# Antibody Fv variants against an Orrella marina DUF4936 protein

The target was the DUF4936 domain-containing protein from Orrella marina.

Target sequence: MGTGRTCKGACRVFLFVYYKFIAQAYPSIATQLAELETTVHERFPEVSIRLLRRPEADSSGQQTWMEMYEIQGRDLPGLQSLLSELVDRLGLPPKRAIEVFIAPGE

Starting Fv, numbered sequentially along each chain: VH: QVQLVQSGAEVKKPGASVKVSCKASGYDFTSHRIHWVRQAPGQGLEWMGWIAPYNGQANYTQMFQGRVTMTRDTSISTAYMEVSRLRSDDTAVYYCARLRFTQVDDHNKEVWGKGTTVTVSS VL: QSALTQPPSASGSPGQSVTISCTGTSSDIGDDDFVSWYQQHPGKAPKLMIYEVSKRPSGVPDRFSGSKSGNTASLTVSGLQAEDEADYYCSSPLDNDERVFGGGTKLTVL

Folding the sequences together gives this model.
């Protein structure tokens, strides 16, 4: 652990991934995400994953979903690499917003 | 080396269908989606859609939904794009491509096929 | 389906710089960093020159640079050479999972 309040590889990191899609274009998205979750858990057994969505589609019919990951900081680069591969392989919505957070006291 | 090799030129009449193939080599065909882009003579590039070969998931631009079908055969690493009910304004060069889209993998190369000319004339 | 606006032409003399603009909306250019630029010579497939607004693929000369301000992305070609004469397209992903190209800019080297 460093001398300051620097996050090192052992701190918990929160990765937020969200995207928009038209439901008709992705009729199997829940199944595709279940496969993604299984694969991520196999590689990172301690990852915490939650799926969230906005309650309603927007005026143009787009849904917004969020994947929330909690993982140790040392594993974040490997997780992001695996997620990038899975998004392309599984045909998941490709335009994604990605945000990384740590606890304020880190 | 990563390559996308497309089928040869086609001449069709209005109302017919055309199926263009795109054979991939040099990488795991199921690891990346394949995009299709067309270009009418003297015009710009027009994105048509993509297919994910692993599971067949596809997404088409609104303009082409109902006339375009994207499929693949993973046993021969080949993607297909079919346009039905052809019109004269479907005359174009049709490209397949692996496009750089996500921002987390700096090692993905974009690769384009050389294009397939489809001419629709009566 | 061109939602991105480019000037139809641009020109410059050898050794000069030319900037090509690509204007869209907040949802296709302004809010994120996914803009790409393509060069296309006659009879050839497009070649990626810039991705993620300003990054160059391996093998693209550093005289090609990209930037963005607000809803406008820019490709700058410095030290113009005869081989730079080509069509140039910007491209960006849309929120509805489609991809759009600009209408294209024909660059002439005088």
């Amino acid at each position: 652990m460093g001398t300051g309040r620097t996050c090192k590889g052992a701190c918990r990191v929160f990765l937020f991934v969200y995207y928009k899609f038209i439901a008709q274009a992705y009729p199997s998205i829940a199944t595709q995400l279940a496969e993604l979750e299984t694969t991520v858990h196999e590689r990172f057994p301690e990852v915490s994953i939650r799926l969230l969505r906005r309650p309603e589609a927007d005026s143009s019919g787009q849904q917004t979903w969020m994947e929330m990951y909690e993982i140790q900081g040392r594993d974040l680069p490997g997780l992001q690499s695996l997620l990038s591969e899975l998004v392309d392989r599984l045909g998941l919505p490709p335009k994604r917003a990605i945000e990384v957070f740590i606890a304020p006291g880190e | 080396q990563v390559q996308l090799v497309q089928s040869g030129a086609e001449v069709k009449k209005p109302g017919a269908s055309v199926k263009v193939s795109c054979k991939a080599s040099g990488y795991d065909f199921t690891s990346h989606r394949i995009h299709w882009v067309r270009q009418a003579p003297g015009q710009g590039l027009e994105w048509m859609g993509w297919i994910a070969p692993y599971n067949g998931q596809a997404n088409y631009t609104q303009m082409f939904q109902g006339r375009v079908t994207m499929t693949r055969d993973t046993s021969i690493s080949t993607a297909y794009m079919e346009v039905s009910r052809l019109r004269s304004d479907d005359t174009a060069v049709y490209y397949c491509a692996r496009l750089r889209f996500t921002q987390v993998d700096d090692h993905n190369k974009e690769v384009w096929g050389k294009g397939t000319t489809v001419t629709v004339s009566s | 389906q061109s939602a991105l606006t480019q000037p139809p032409s641009a020109s410059g003399s050898p050794g000069q710089s030319v900037t090509i603009s690509c204007t869209g909306t907040s949802s296709d250019i302004g809010d994120d960093d996914f803009v790409s630029w393509y060069q296309q010579h006659p009879g050839k497939a497009p070649k990626l020159m810039i991705y993620e607004v300003s990054k160059r693929p391996s093998g693209v000369p550093d005289r090609f640079s990209g930037s963005k301000s607000g809803n406008t992305a820019s490709l700058t070609v410095s030290g113009l050479q005869a081989e730079d004469e080509a069509d140039y397209y910007c491209s960006s992903p849309l929120d509805n999972d489609e991809r759009v190209f600009g209408g294209g800019t024909k660059l002439t080297v005088l």

All structures and effects described here came from computational prediction rather than measurement, and real binding may differ.

## Variant 1: light-chain Asp97Asn

Predicted affinity for the target after light-chain Asp97Asn was about unchanged. In CDR-L3, the aspartate had hydrogen-bonded to target Tyr26 and rested against that ring and target Pro94. The neutral amide kept the Tyr26 interactions and traded Pro94 for a hydrogen bond to the target Ala25 backbone, suggesting that the negative charge was dispensable. The starting design remained the running best.

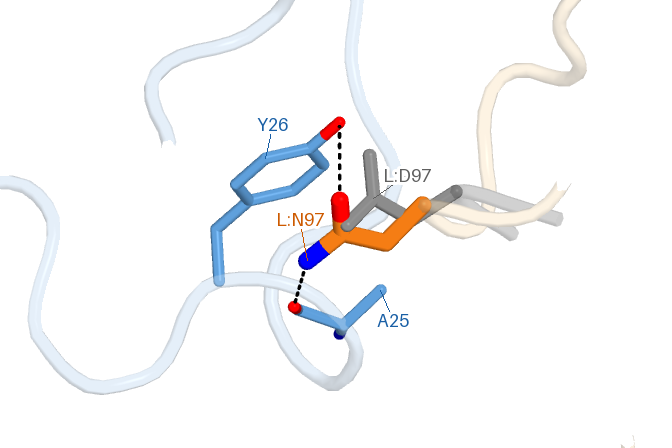
Light-chain Asp97Asn near target Ala25 and Tyr26, with the old binder overlaid on the new pose, the old side chain gray, the new one orange and target residues blue. Throughout, dashed lines are the polar contacts of just the one model drawn; some don't hold up in repeat predictions, and the text doesn't count them.

## Variant 2: heavy-chain Tyr54Phe

With heavy-chain Tyr54Phe, predicted binding went down sharply. Both rings lay against Glu35, Arg89 and Leu90 on the target's helices, but phenylalanine lacked the hydroxyl that had hydrogen-bonded to Glu35. No other contact changed, so this bond from CDR-H2 probably mattered a great deal. Tyrosine was kept.

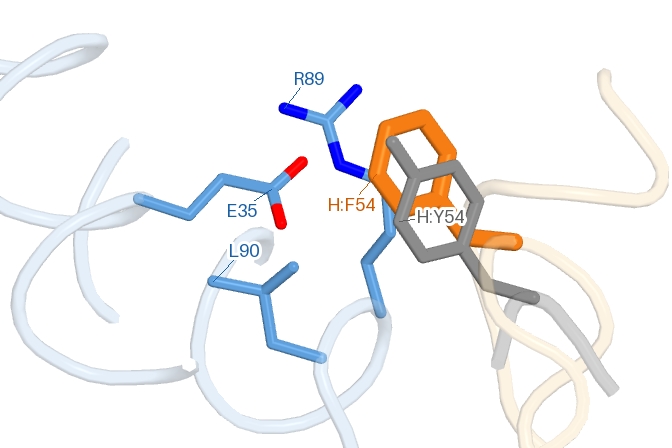
Heavy-chain Tyr54Phe beside target Glu35, Arg89 and Leu90.

## Variant 3: heavy-chain Phe101His

When the binder underwent heavy-chain Phe101His, its complex was expected to form far less readily. The CDR-H3 phenylalanine had covered target loop residues Pro94 and Lys95. A proline ring and a lysine's carbon chain plausibly suit a nonpolar partner, but histidine could not be placed reliably, leaving that explanation uncertain. The change was dropped.

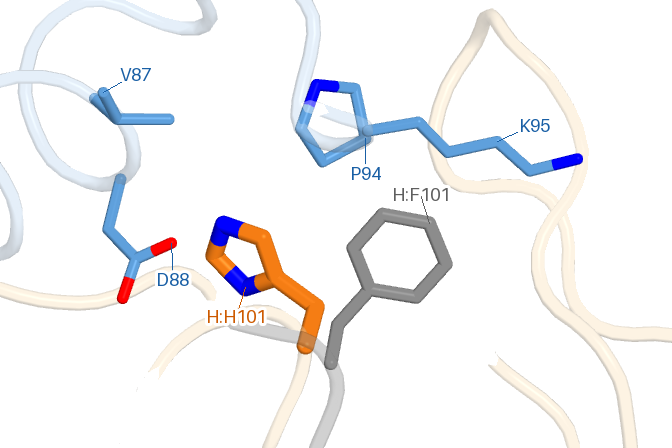
Heavy-chain Phe101His with target Val87, Asp88, Pro94 and Lys95.

## Variant 4: heavy-chain Asp28Glu with light-chain Pro93Leu/Asp97Ile

Modelled affinity after heavy-chain Asp28Glu and light-chain Pro93Leu/Asp97Ile improved. In CDR-L3, Leu93 settled against target Pro94, whereas the proline had touched target Lys95 and made a backbone hydrogen bond to it. Light-chain Ile97 left target Tyr26 and Pro94 for the nonpolar Ile22 and Ala25. In CDR-H1, Glu28 gave up the aspartate's salt bridge to target Arg89.

The pose also shifted, bringing heavy-chain Asn59 to the target Ala25 backbone and heavy-chain Thr102 against target Asp88. Better hydrophobic fit may have helped, although no single change could be credited. All three were carried forward in the new running best.

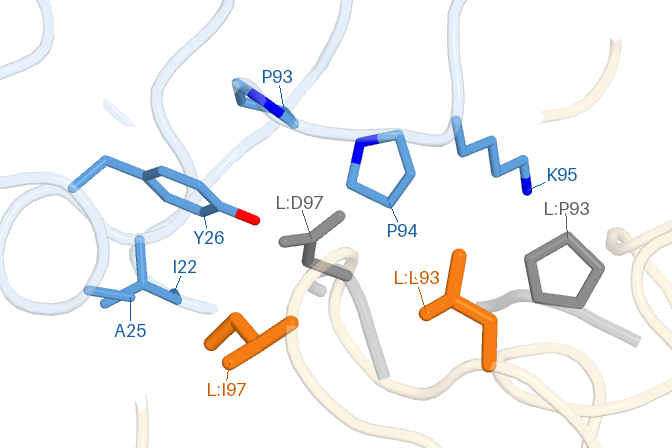
Light-chain Pro93Leu/Asp97Ile among target Ile22, Ala25, Tyr26, Pro94 and Lys95.

## Variant 5: heavy-chain Asn59Arg with light-chain Asp31Leu/Asn96Ile

Computed binding fell steeply with heavy-chain Asn59Arg and light-chain Asp31Leu/Asn96Ile. Asn96 in CDR-L3 had hydrogen-bonded to target Tyr26 and the backbones of target Lys20 and Lys95, while isoleucine only grazed target Gln62. Light-chain Leu31 lost a backbone hydrogen bond to target Lys95, and heavy-chain Arg59 touched target Ala25 without bonding to it. Losing so much polar pairing probably hurt, and the set was discarded.

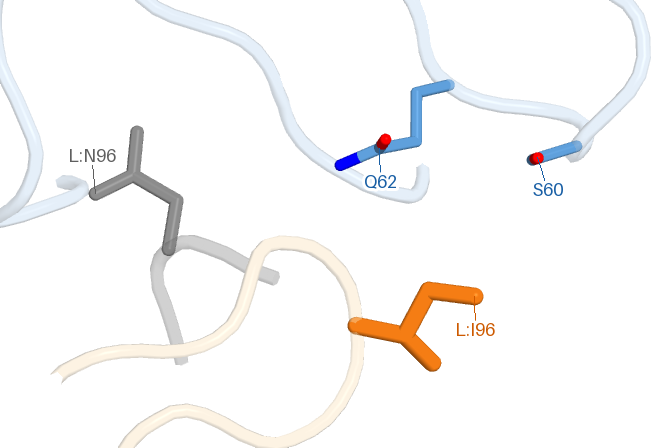
Light-chain Asn96Ile near target Ser60 and Gln62, with the old binder overlaid on the new pose.

## Variant 6: heavy-chain Arg33Ile/Tyr54Ser/Asn55Ala

With heavy-chain Arg33Ile/Tyr54Ser/Asn55Ala, the complex was predicted to form less readily. Arg33 in CDR-H1 had made a salt bridge to target Asp88 and hydrogen bonds to the target backbone at Val87 and Leu92. Isoleucine kept only a main-chain bond to Asp88. In CDR-H2, Ser54 replaced the tyrosine's contacts with a bond to the target Arg89 backbone, and Ala55 lost the bond to the target Leu90 backbone. A new salt bridge from heavy-chain Arg100 to target Asp88 apparently did not compensate, and the running best stood.

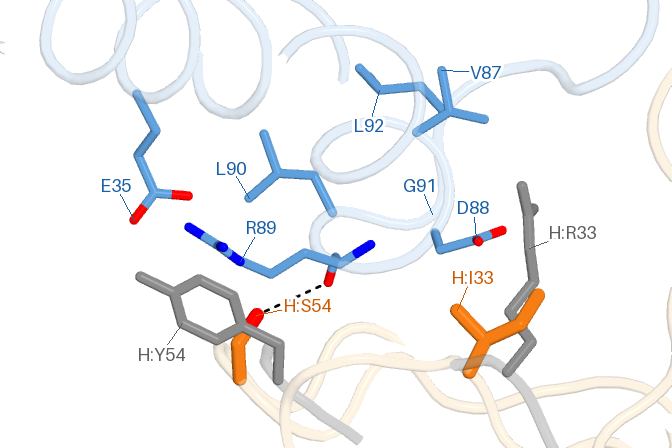
Heavy-chain Arg33Ile/Tyr54Ser facing target Glu35 and the stretch from Val87 to Leu92.

## Variant 7: light-chain Leu94Thr

Expected affinity after light-chain Leu94Thr was reduced. Neither residue at this CDR-L3 position touched the target consistently. Contacts around target Lys95 rearranged, and heavy-chain Asn59 lost its bond to target Ala25, but the contacts did not clearly explain the result. Leucine stayed.

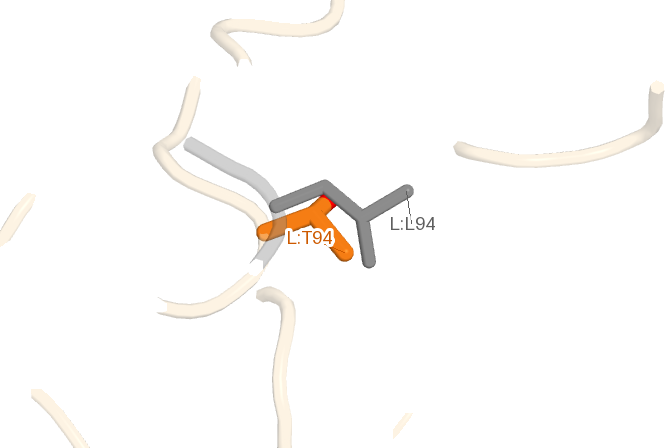
Light-chain Leu94Thr, with no target residue close enough to be drawn.

## Variant 8: heavy-chain Ser31Lys

Predicted binding roughly stayed put with heavy-chain Ser31Lys. The CDR-H1 serine had only brushed target Asp88 and Arg89, while the longer lysine reached target Glu85 and formed a salt bridge. Such a pair on a helix surface may barely repay the cost of shedding water and ordering a flexible side chain. The change was not adopted.

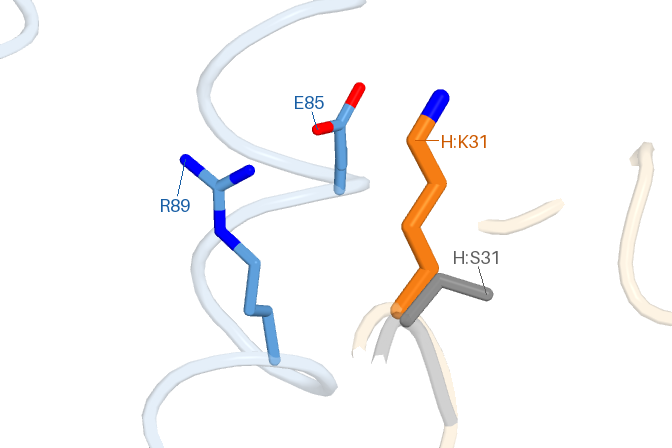
Heavy-chain Ser31Lys beside target Glu85 and Arg89.

## Variant 9: heavy-chain Tyr54Gln with light-chain Asp32Trp/Leu93Asp

Once the binder carried heavy-chain Tyr54Gln and light-chain Asp32Trp/Leu93Asp, its complex was expected to form much less readily. Heavy-chain Gln54 still hydrogen-bonded to target Glu35 but lacked the ring's packing against target Glu35 and Leu90. Light-chain Asp93 exchanged nonpolar contact with target Pro94 for a backbone bond to target Lys95, and Trp32 in CDR-L1 extended its position's contact from target Lys95 to Arg96. Lost packing may have outweighed the gains, though the effects could not be separated. None of the changes was kept.

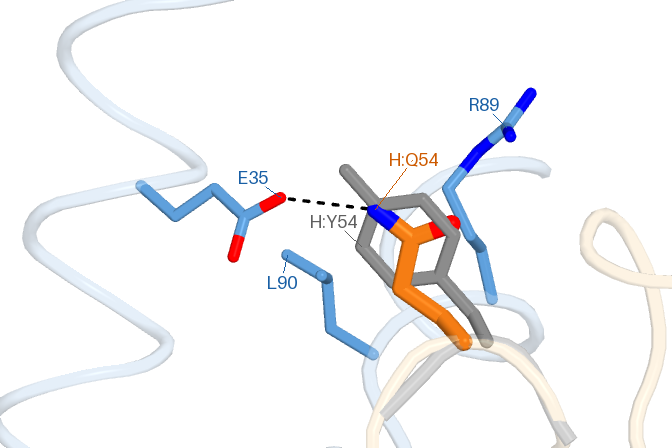
Heavy-chain Tyr54Gln with target Glu35, Arg89 and Leu90.

## Variant 10: heavy-chain Gln57Ile

Computed affinity after heavy-chain Gln57Ile improved. The CDR-H2 glutamine had hydrogen-bonded to target Gln32 and the target Gly91 backbone. Isoleucine gave up both bonds and leaned against Gln32 on its helix, while light-chain Ile97 gained contact with target Tyr26. A compact nonpolar side chain may have been worth more here than bonds that water could also supply. This variant became the running best.

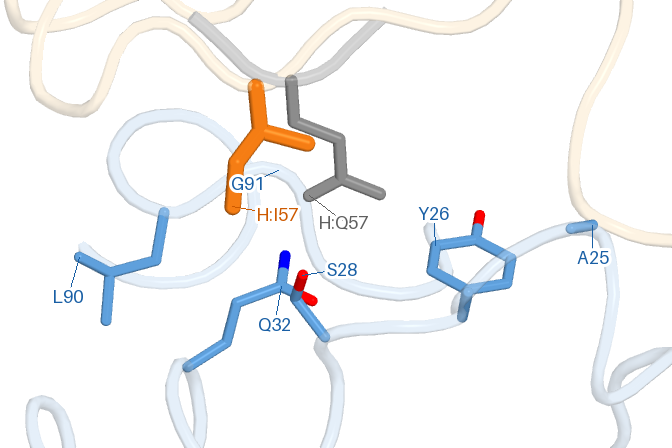
Heavy-chain Gln57Ile among target Ala25, Tyr26, Gln32 and Gly91.

## Variant 11: heavy-chain Ser31Arg/Arg33Ile/Asn55Arg

With heavy-chain Ser31Arg/Arg33Ile/Asn55Arg, modelled binding went down. Heavy-chain Ile33 again lacked the salt bridge to target Asp88 and the bonds to target Val87 and Leu92. Heavy-chain Arg31 gained a main-chain bond to target Arg89 but brought positive charges together, and heavy-chain Arg55 swapped the target Leu90 backbone for a salt bridge with target Glu35. The losses at position 33 and the repulsion were plausible causes. The set was dropped.

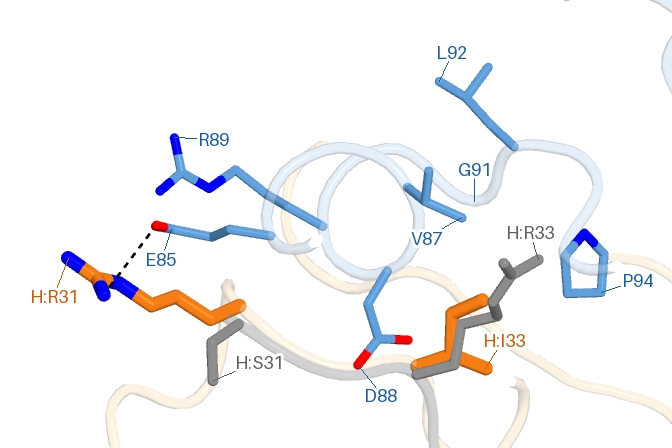
Heavy-chain Ser31Arg/Arg33Ile near target Glu85, Val87, Asp88, Arg89 and Leu92.

## Variant 12: light-chain Ile97Gln

After light-chain Ile97Gln, the complex was predicted to form about as readily. Isoleucine had rested on target Ala25 and Tyr26. Glutamine kept the Tyr26 contact, lay along target Pro93 to Lys95 and bonded to the target backbone at Lys20 and Lys95. Meanwhile, heavy-chain Thr102 lost contact with target Val87 and Asp88, so gains and losses may have cancelled. The running best retained isoleucine.

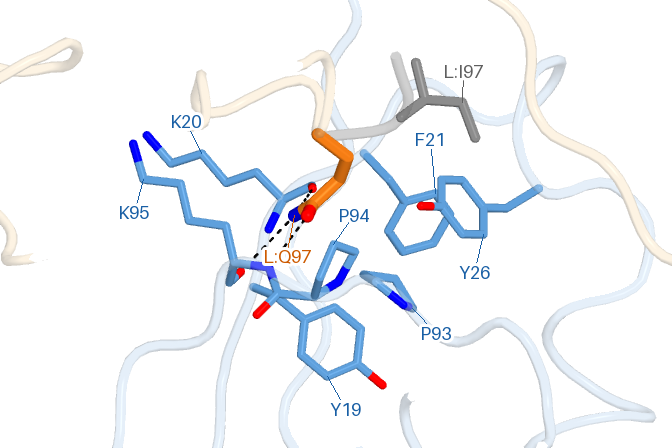
Light-chain Ile97Gln with target Lys20, Tyr26, Pro93, Pro94 and Lys95.

## Variant 13: heavy-chain His32Arg

Predicted affinity after heavy-chain His32Arg was essentially unchanged. The CDR-H1 histidine had just skimmed target Asp88. Arginine made fuller contact but no salt bridge, perhaps because heavy-chain Arg33 already paired with that carboxylate. Histidine was kept.

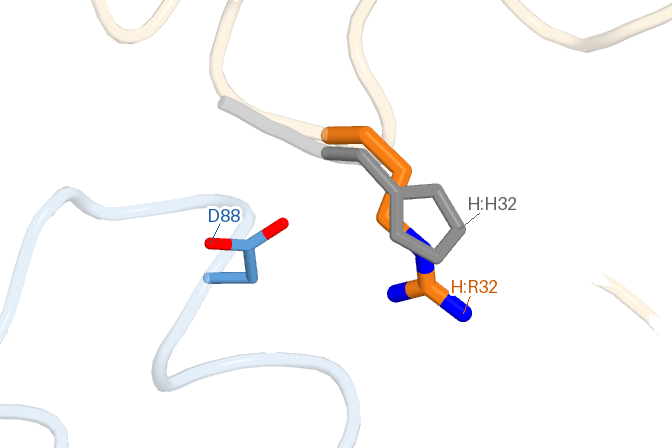
Heavy-chain His32Arg next to target Asp88.

## Variant 14: heavy-chain Trp50Leu/Tyr54Gly/Thr102Gly

Expected binding declined with heavy-chain Trp50Leu/Tyr54Gly/Thr102Gly. In CDR-H2, Leu50 no longer reached target Gly91, which the tryptophan had covered, and Gly54 offered only a main-chain bond to target Arg89. In CDR-H3, Gly102 lost the threonine's contacts with target Val87, Asp88 and Pro94. The smaller residues probably buried less of the target surface, and none was carried forward.

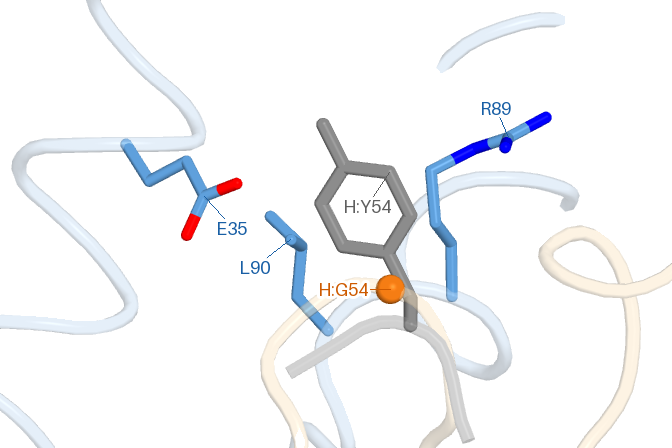
Heavy-chain Tyr54Gly opposite target Glu35, Arg89 and Leu90.

## Variant 15: heavy-chain Ser31Gln/Arg33Glu with light-chain Leu93Phe

When the binder underwent heavy-chain Ser31Gln/Arg33Glu and light-chain Leu93Phe, its complex was computed to form far less readily. Heavy-chain Glu33 placed a negative charge beside target Asp88, turning a salt bridge into a likely repulsion. Heavy-chain Gln31 added hydrogen bonds to target Glu85 and Arg89, and light-chain Phe93 touched target Pro94 as leucine had. The charge reversal was the most plausible cause, although it was not tested alone. The running best stood.

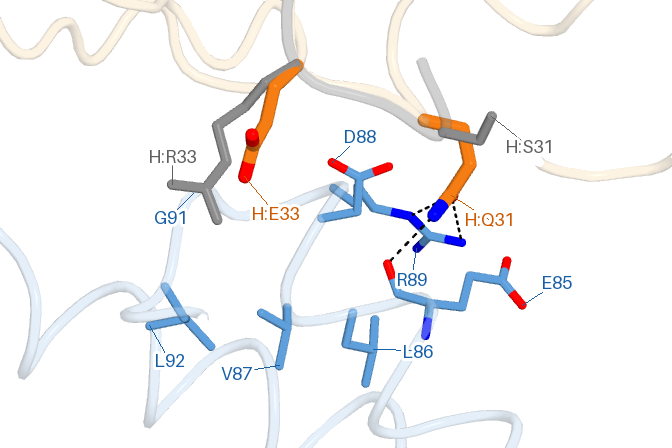
Heavy-chain Ser31Gln/Arg33Glu near target Glu85, Val87, Asp88, Arg89 and Leu92.

## Variant 16: heavy-chain Thr30Asn/Asn55Ser with light-chain Leu93Phe

Modelled affinity after heavy-chain Thr30Asn/Asn55Ser and light-chain Leu93Phe was greatly reduced. Heavy-chain position 30 stayed at the fringe of target Arg89, while the shorter heavy-chain Ser55 lost the hydrogen bond to the target Leu90 backbone. Light-chain Phe93 reached target Lys95 as well as Pro94, and heavy-chain Thr102 lost contact with target Val87 and Pro94. Either the missing bond or the bulkier ring could have contributed. The set was discarded.

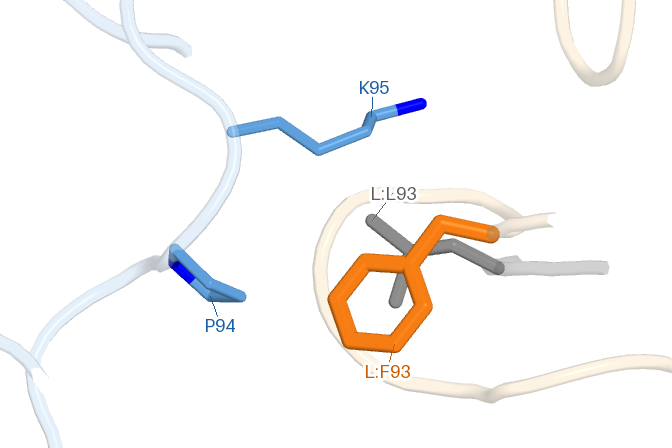
Light-chain Leu93Phe beside target Pro94 and Lys95.

## Variant 17: heavy-chain Ala52Thr/Gln103Trp with light-chain Asn96Val

Predicted binding dropped sharply with heavy-chain Ala52Thr/Gln103Trp and light-chain Asn96Val. Valine made no lasting contact, forfeiting the asparagine's hydrogen bonds to target Lys20, Tyr26 and Lys95. Trp103 in CDR-H3 replaced a bond to the target Arg96 backbone with packing against target Arg96 and Ile98, and Thr52 in CDR-H2 met target Gly91 more fully than alanine had. As in variant 5, the result suggested a need for light-chain Asn96 without isolating it. The changes were not kept.

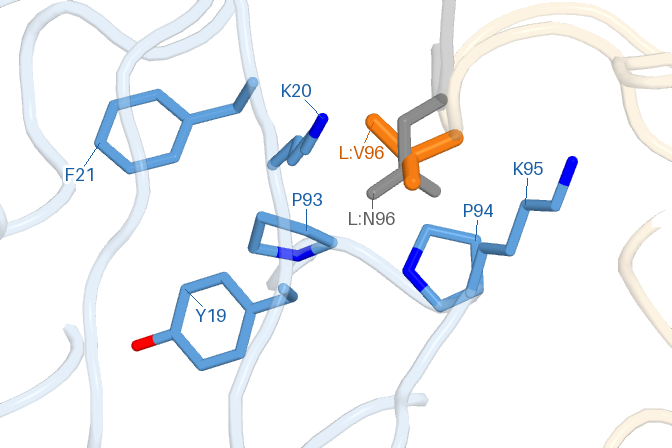
Light-chain Asn96Val with target Tyr19 to Phe21 and Pro93 to Lys95.

## Final design

The best design overall was variant 10, carrying heavy-chain Asp28Glu/Gln57Ile and light-chain Pro93Leu/Asp97Ile. It was predicted to bind far better than the starting Fv, and its interface was modelled with confidence.

Final sequence: VH: QVQLVQSGAEVKKPGASVKVSCKASGYEFTSHRIHWVRQAPGQGLEWMGWIAPYNGIANYTQMFQGRVTMTRDTSISTAYMEVSRLRSDDTAVYYCARLRFTQVDDHNKEVWGKGTTVTVSS VL: QSALTQPPSASGSPGQSVTISCTGTSSDIGDDDFVSWYQQHPGKAPKLMIYEVSKRPSGVPDRFSGSKSGNTASLTVSGLQAEDEADYYCSSLLDNIERVFGGGTKLTVL

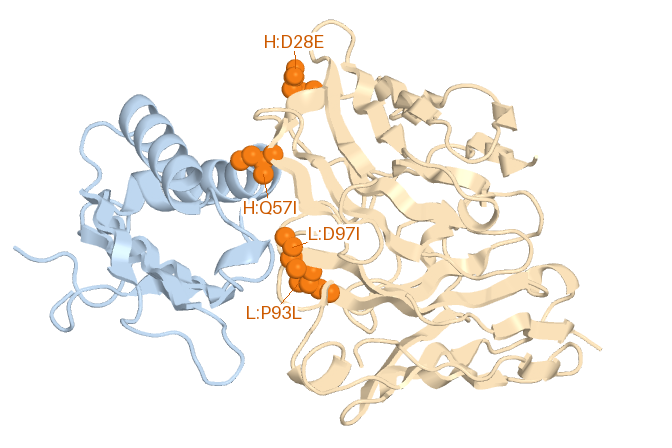
The whole final complex, with the target pale blue, the binder pale orange and side chains that differ from the start as orange spheres.

## What this target wants from a binder

At the target's helices and adjoining loop, the predictions favored heavy-chain Arg33, pairing with target Asp88 and the nearby backbone, and heavy-chain Tyr54, with its hydroxyl on target Glu35 and its ring over target Arg89 and Leu90. Heavy-chain Trp50, Asn55 and Thr102 supported this patch. Of these, only Tyr54 was tested alone. At heavy-chain position 57, beside target Gln32, nonpolar isoleucine was preferred to glutamine.

Around target Pro94 and Lys95, the predictions favored a nonpolar aromatic ring at heavy-chain position 101. Combined changes also pointed to leucine at light-chain position 93 and a backbone-bonding asparagine at light-chain position 96. Light-chain position 97 accepted isoleucine or glutamine, and extra contacts from heavy-chain Lys31 or Arg32 brought no clear predicted gain.

The predictions argued against removing the heavy-chain Tyr54 hydroxyl, putting histidine at heavy-chain position 101, or putting threonine at light-chain position 94, even though that site made no steady contact. Less directly, they disfavored like charges beside target Asp88 or Arg89, nonpolar replacements for light-chain Asn96, and shrinking several packing residues at once.